The target is a cupin domain-containing protein from Gammaproteobacteria bacterium, and the binder is a small designed protein of 91 residues.

Target sequence: MSKTSRPHLIRAAEIKALPEQQHLHQFNRRAVRMTRGLGTAAGLERIGIHLIRLPPGHDSTQFHSHSADEEFIYILEGRAIAEIGDLECEVGPGDFIGLPVPSPAHNLRNSFAEDCHYLVGGERNPLDVVDYPRIRRSMLKRPRRWVNWDDLNEID

Starting binder sequence: GKTVDELLADVRRRARRLQRRLARSKASPETALDIRLNFLRVQVLIRYIRKRQALKLPTEVSRREVGLIRVVLQYIQDKLDAVAAATGESS

Every structure here, and every verdict on an edit, is computed from a predicted model of the complex; nothing has been measured.

## Variant 1: R52Y/L68F

R52Y/L68F appears to impair binding to the target, and the predicted loss is large. In the parent, here the starting design, the binder's Arg52 on helix 2 lies against the target's Pro102. Leu68 on helix 3 sits among the target's Ser138, Val147 and Leu152. Tyr52 finds no stable partner, and Phe68 ends up against Leu127 and Arg142 in a shifted pose. Perhaps the bulkier ring no longer fits Leu68's pocket, but the edits came together, so neither can be blamed alone. The parent stays.

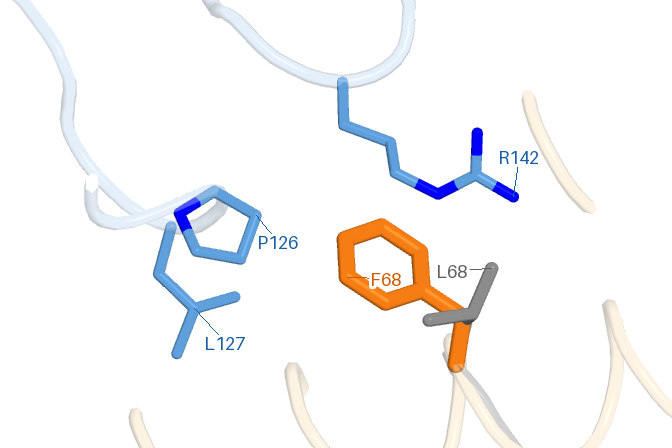
L68F beside the target's Pro126, Leu127 and Arg142, with the old side chain gray, the new one orange and the target's residues blue. In every panel, a dashed line is a polar contact in that particular model; the text counts only contacts that most of the models share.

## Variant 2: K51Y/R63S

If this binder is edited by K51Y/R63S, it is predicted to bind the target much less strongly. Lys51, on helix 2, rests on the target's Pro102. Arg63, on helix 3, lies at the edge of the target's Glu154 and Asp156. With both edits the model finds no dependable placement for the binder, so there are no new contacts to read. Serine does remove a positive charge near two acidic residues, which may contribute. The parent is unchanged.

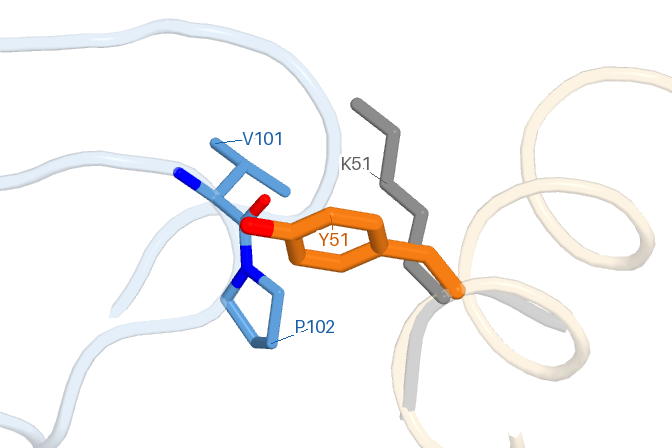
K51Y, placed on the earlier pose, near the target's Val101 and Pro102.

## Variant 3: L45P/R70Y

Here L45P/R70Y is examined. Binding to the target is predicted to be greatly diminished by it. Leu45 sits in helix 2 and covers the target's Val129, while Arg70 on helix 3 only grazes Asn153. The docked arrangement is lost in the model. A likely reason is that proline disrupts helices, and this one falls within the helix carrying much of the interface. R70Y is not tested separately, and we keep the same parent.

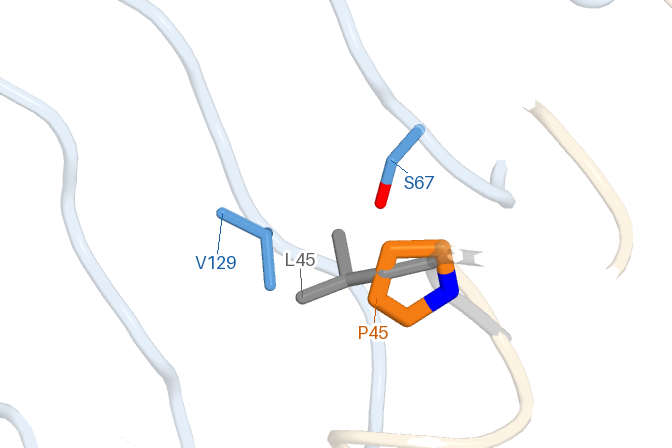
L45P, placed on the earlier pose, near the target's Ser67 and Val129.

## Variant 4: L57R/R70Q

Were the binder to take on L57R/R70Q, the predicted result would be a plain loss of binding. Leu57, in the loop before helix 3, presses on the target's Pro102; Arg57 has no lasting contact there. Gln70 likewise loses Arg70's light touch on Asn153. Elsewhere, the binder's Arg41 comes away from Leu127. Swapping a greasy side chain for a charged one beside a proline probably costs something, though the pair cannot be separated. The parent stands.

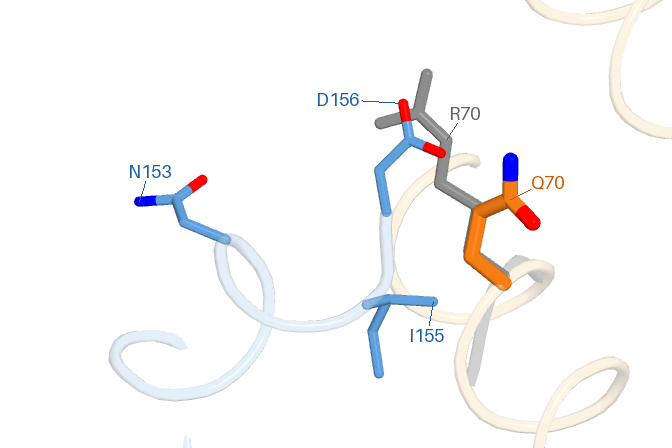
R70Q near the target's Asn153, Ile155 and Asp156.

## Variant 5: N38S/E65D

What N38S/E65D does, basically, is reduce binding, and by a large predicted margin. Asn38 on helix 2 hydrogen-bonds to the target's Arg145. Glu65 on helix 3 sits near the target's Asp131, negative facing negative. Asp65 keeps that unfavorable charge, and Ser38 is a shorter polar group than asparagine. The model no longer settles on a docked arrangement, so the cause stays open. We go on from the same parent.

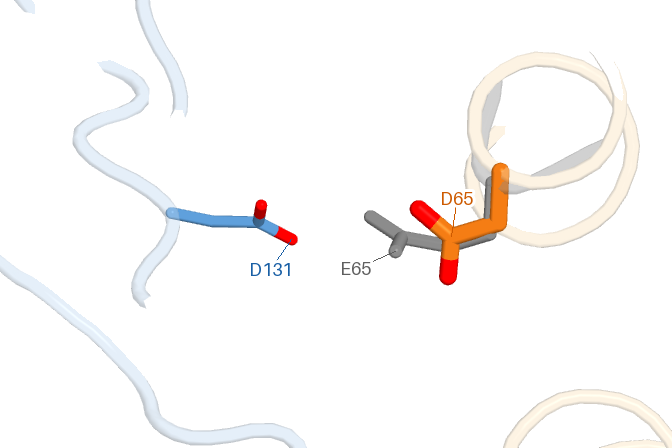
E65D near the target's Asp131.

## Variant 6: L45I/G67R

Applied to the running best, L45I/G67R is predicted to disfavor binding strongly. Leu45 covers the target's Val129, and isoleucine is a similarly greasy replacement. Gly67, on helix 3, passes close to the target's Leu152, and arginine puts a long charged chain where there was none. That bulk may be the greater disturbance, but the docked pose is lost and the edits are not separated. The parent remains the starting design.

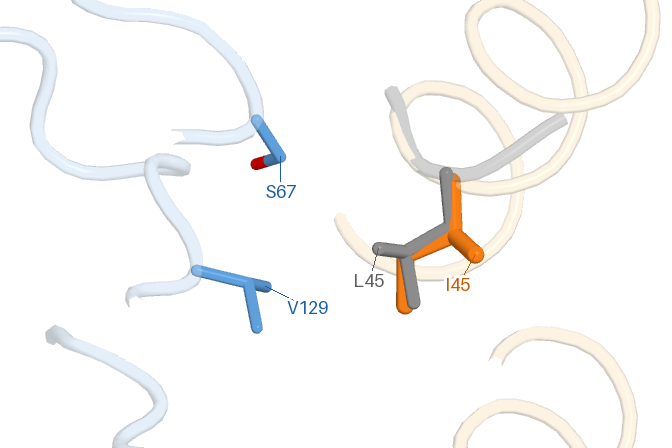
L45I near the target's Ser67 and Val129.

## Variant 7: R64I/E65K

R64I/E65K appears to improve binding to the target, by a large predicted margin. On helix 3, Arg64 forms a salt bridge with the target's Asp131 and lies against Trp149 and Glu154; Ile64 keeps only the tryptophan. Glu65 had faced Asp131 with like charge. Lys65 now makes a salt bridge with that aspartate and a hydrogen bond to Ser67. Turning repulsion into attraction is a plausible reason, though the two edits arrive together. Both carry forward in the new parent.

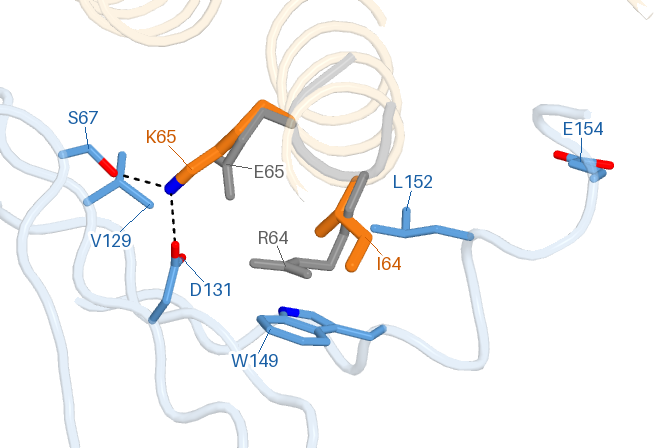
R64I and E65K among the target's Ser67, Val129, Asp131, Trp149, Leu152 and Glu154.

## Variant 8: V44D/E60K

If this binder is edited by V44D/E60K, it is predicted to bind the target less strongly, a plain step down. Val44 on helix 2 covers the target's Leu127; Asp44 only brushes Leu127 and Asn125. On helix 3, Glu60 lies near the target's Arg136, and Lys60 sets positive against positive. Lys65 also loses its hydrogen bond to Ser67, and Arg41 its contact with Val129. Both edits look chemically mismatched to their neighbors. Neither is kept.

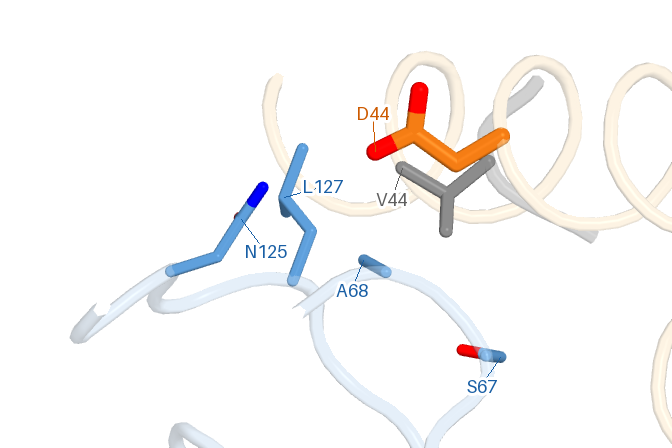
V44D near the target's Ser67, Ala68, Asn125 and Leu127.

## Variant 9: R52I/G67A

Here R52I/G67A is examined. Binding to the target is predicted to be strongly diminished by it. Arg52 again gives up its place against the target's Pro102, this time to a branched greasy residue. Gly67, close to Leu152, gains just a methyl group. The model loses the docked pose, and the parent's contacts don't explain why such modest edits should do that. The parent from variant 7 stands.

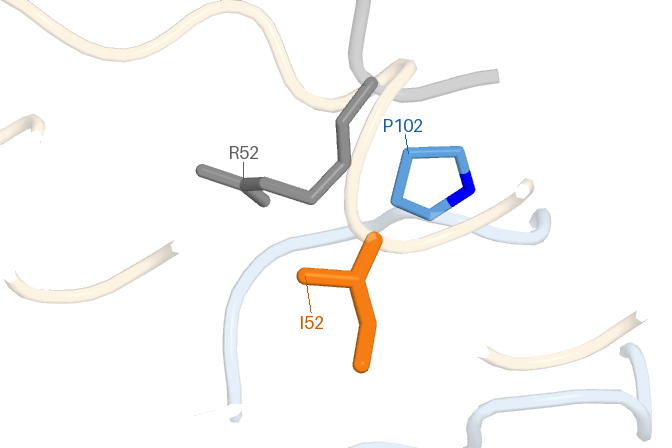
R52I, placed on the earlier pose, near the target's Pro102.

## Variant 10: Y48Q/K51V

Were the binder to take on Y48Q/K51V, the predicted result would be a large loss of binding. Tyr48, on helix 2, spreads over the target's Ser67, Val101 and Pro102. Gln48 stays with Ser67, adding a hydrogen bond to its backbone, but leaves the other two. Val51 still touches Pro102, as Lys51 did. Arg52 leaves Pro102, and Arg41 leaves Leu127 and Leu140. Losing the aromatic surface may matter, but the pair leaves that unsettled. The parent holds.

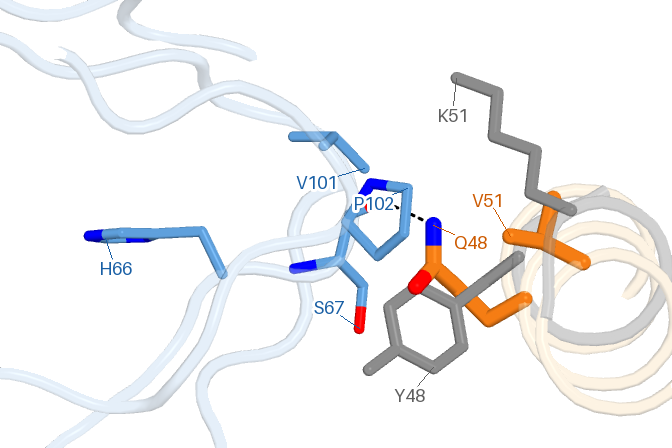
Y48Q and K51V near the target's His66, Ser67, Val101 and Pro102.

## Variant 11: R41L/V72W

What R41L/V72W does, basically, is reduce binding, a plain predicted loss. Arg41 on helix 2 covers the target's Leu127, Val129 and Leu140 and hydrogen-bonds to the backbone of Lys141 and Arg142, yet sits near the like-charged Arg145. Leu41 keeps Leu127 and meets Arg142. On helix 3, Trp72 gains Leu140, Arg142 and Pro143, but Leu68 leaves Ser138 and Val71 leaves Val147. The large new ring may displace its neighbors. The parent is unchanged.

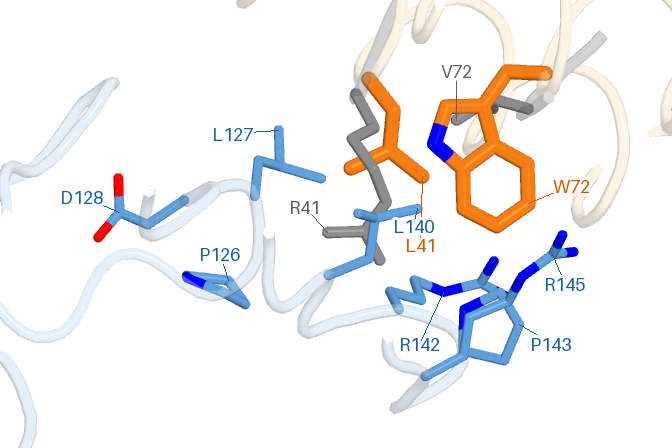
R41L and V72W among the target's Pro126, Leu127, Asp128, Leu140, Arg142, Pro143 and Arg145.

## Variant 12: D5N/R41A

Applied to the running best, D5N/R41A is predicted to favor binding, a plain gain. Residue 5, on helix 1, has no stable target contact before or after. Ala41 gives up most of Arg41's contacts and keeps only Arg142. Around it, the binder's Asp34 forms a salt bridge with Arg142, and Leu37 and Asn38 reach that residue too. Removing a positive charge from an arginine-rich patch may help, though variant 11 removed it without a gain. Both edits enter the new parent.

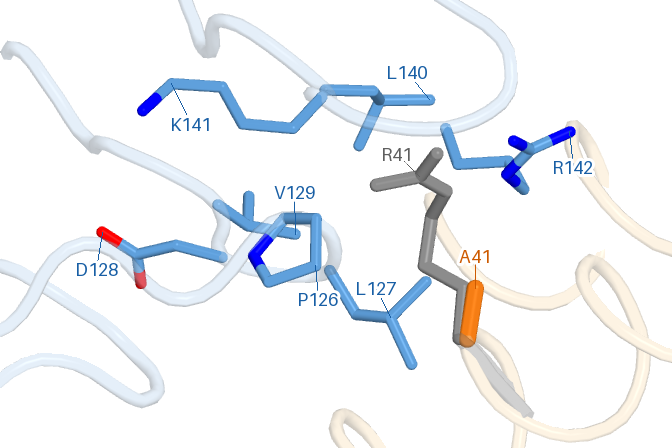
R41A among the target's Pro126, Leu127, Asp128, Val129, Leu140, Lys141 and Arg142.

## Variant 13: R52L/I64V

R52L/I64V appears to impair binding to the target, with a large predicted loss. Arg52 lies against the target's Pro102, and Ile64 against Trp149. Leucine and valine are both greasy, and valine is only slightly smaller than isoleucine, yet the model no longer finds a reliable docked pose. The contacts don't explain so large an effect. The parent from variant 12 stays.

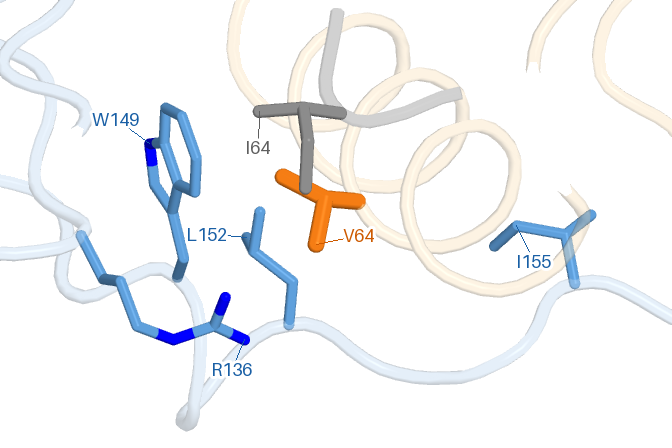
I64V near the target's Arg136, Trp149, Leu152 and Ile155.

## Variant 14: Y48A/I64R

If this binder is edited by Y48A/I64R, it is predicted to bind the target about as strongly. Ala48 keeps Ser67 but gives up Val101 and Pro102. Arg64 restores the starting residue, staying on Trp149 and regaining a salt bridge with the target's Asp131. That new attraction may offset the lost tyrosine, though the pair can't show it. The edits are not carried forward.

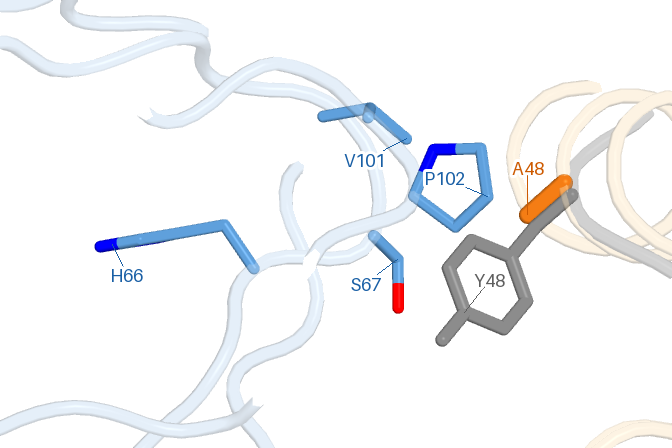
Y48A near the target's His66, Ser67, Val101 and Pro102.

## Variant 15: L37D/Y75T

Here L37D/Y75T is examined. Binding to the target is predicted to be essentially unaffected by it. Leu37, on helix 2, lies against the target's Arg142; Asp37 stays there and adds a salt bridge. On helix 3, Thr75 keeps Tyr75's contact with Pro143. Opposite charges suit each other at position 37, but no clear predicted gain follows. The parent stays as it was.

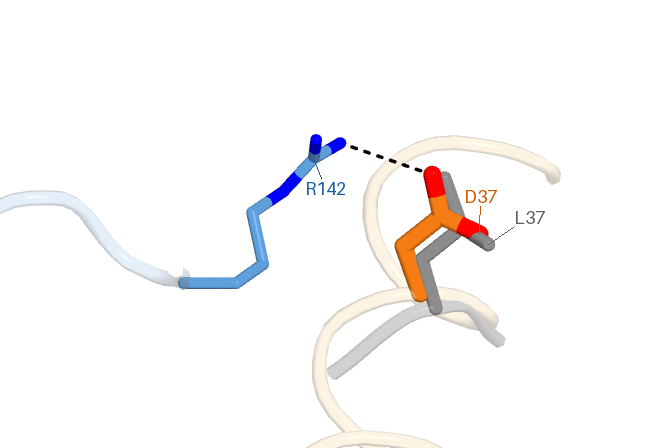
L37D near the target's Arg142.

## Variant 16: K51T/R70K

Were the binder to take on K51T/R70K, the predicted result would be little or no change in binding. Thr51 still meets the target's Pro102. Arg70 hydrogen-bonds to the backbone of Asn153 and Glu154, while Lys70 only skims Ile155. Keeping the positive charge may soften that loss, but this is uncertain with two edits. We keep the parent.

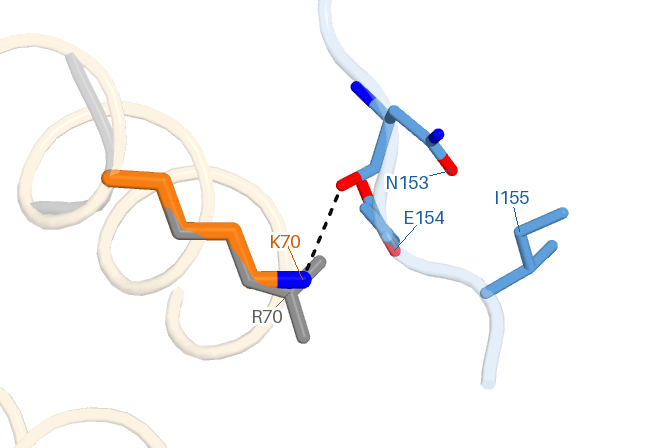
R70K near the target's Asn153, Glu154 and Ile155.

## Variant 17: K2I/L37I

What K2I/L37I does, basically, is leave binding about as it was, by prediction. Residue 2, in the loop at the start of the chain, has no stable target contact either way. Ile37 remains against the target's Arg142, as Leu37 did, and the two side chains are alike in size and greasiness. Arg70 loses its hydrogen bond to Glu154's backbone. The parent does not change.

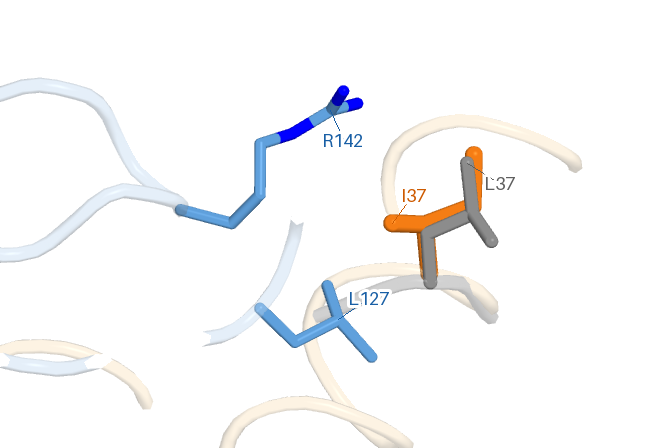
L37I near the target's Leu127 and Arg142.

## Variant 18: A41F/V44Y

Applied to the running best, A41F/V44Y is predicted to disfavor binding strongly. Phe41 gains the target's Leu127, Val129 and Leu140 while keeping Arg142, and Tyr44 stays on Leu127. Yet Lys65 loses its hydrogen bond to Ser67, Val71 leaves Val147, and Val72 leaves Pro143. Two large rings on one helix may crowd the interface and push helix 3 away. The parent from variant 12 stands.

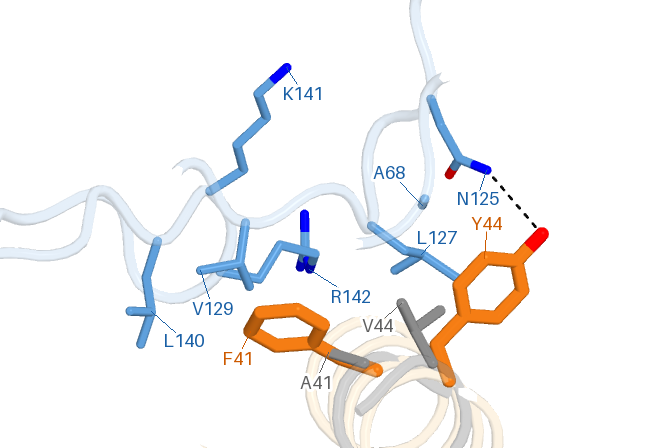
A41F and V44Y among the target's Ala68, Asn125, Leu127, Val129, Leu140, Lys141 and Arg142.

## What this target wants

The overall best is the design from variant 12, carrying D5N, R41A, R64I and E65K, and it is predicted to bind far better than the start.

Final binder sequence: GKTVNELLADVRRRARRLQRRLARSKASPETALDIRLNFLAVQVLIRYIRKRQALKLPTEVSRIKVGLIRVVLQYIQDKLDAVAAATGESS

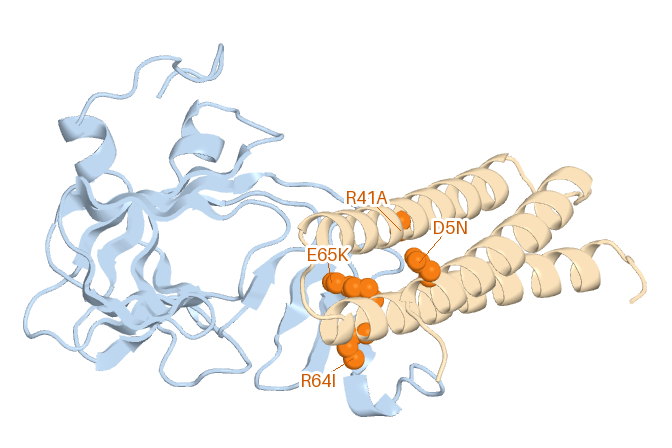
The whole final complex, target pale blue and binder pale orange, with side chains that differ from the start as orange spheres.

The predictions favor a two-helix grip. On helix 2, they favor small or medium greasy residues facing the target's Leu127 and Val129: Val44 and Leu45, with a small Ala41 beside them. Proline at 45, aspartate at 44, and large rings at 41 and 44 all appear in weaker variants, though always with a partner edit. Arg52, against Pro102, is best left alone: tyrosine, isoleucine and leucine each accompany a large predicted loss, for reasons the contacts don't reveal. Position 51 is less clear, since threonine is tolerated in one pair while tyrosine and valine fall in losing ones. Tyr48 is also ambiguous.

On helix 3, a positive residue at 65 suits the target's Asp131 and Ser67, while a negative one there faces like charge. Position 64 accepts isoleucine or arginine against Trp149 in at least some settings. Leu68 fills a greasy pocket, and Gly67 is safest unchanged, as both replacements sit in failed pairs. Arg70 seems useful but replaceable by lysine. Near the target's Arg142, position 37 takes leucine, isoleucine or aspartate about equally well.

Above all, the predictions favor matching charge and keeping side chains modest where the helices meet the target. More contacts do not by themselves mean stronger predicted binding.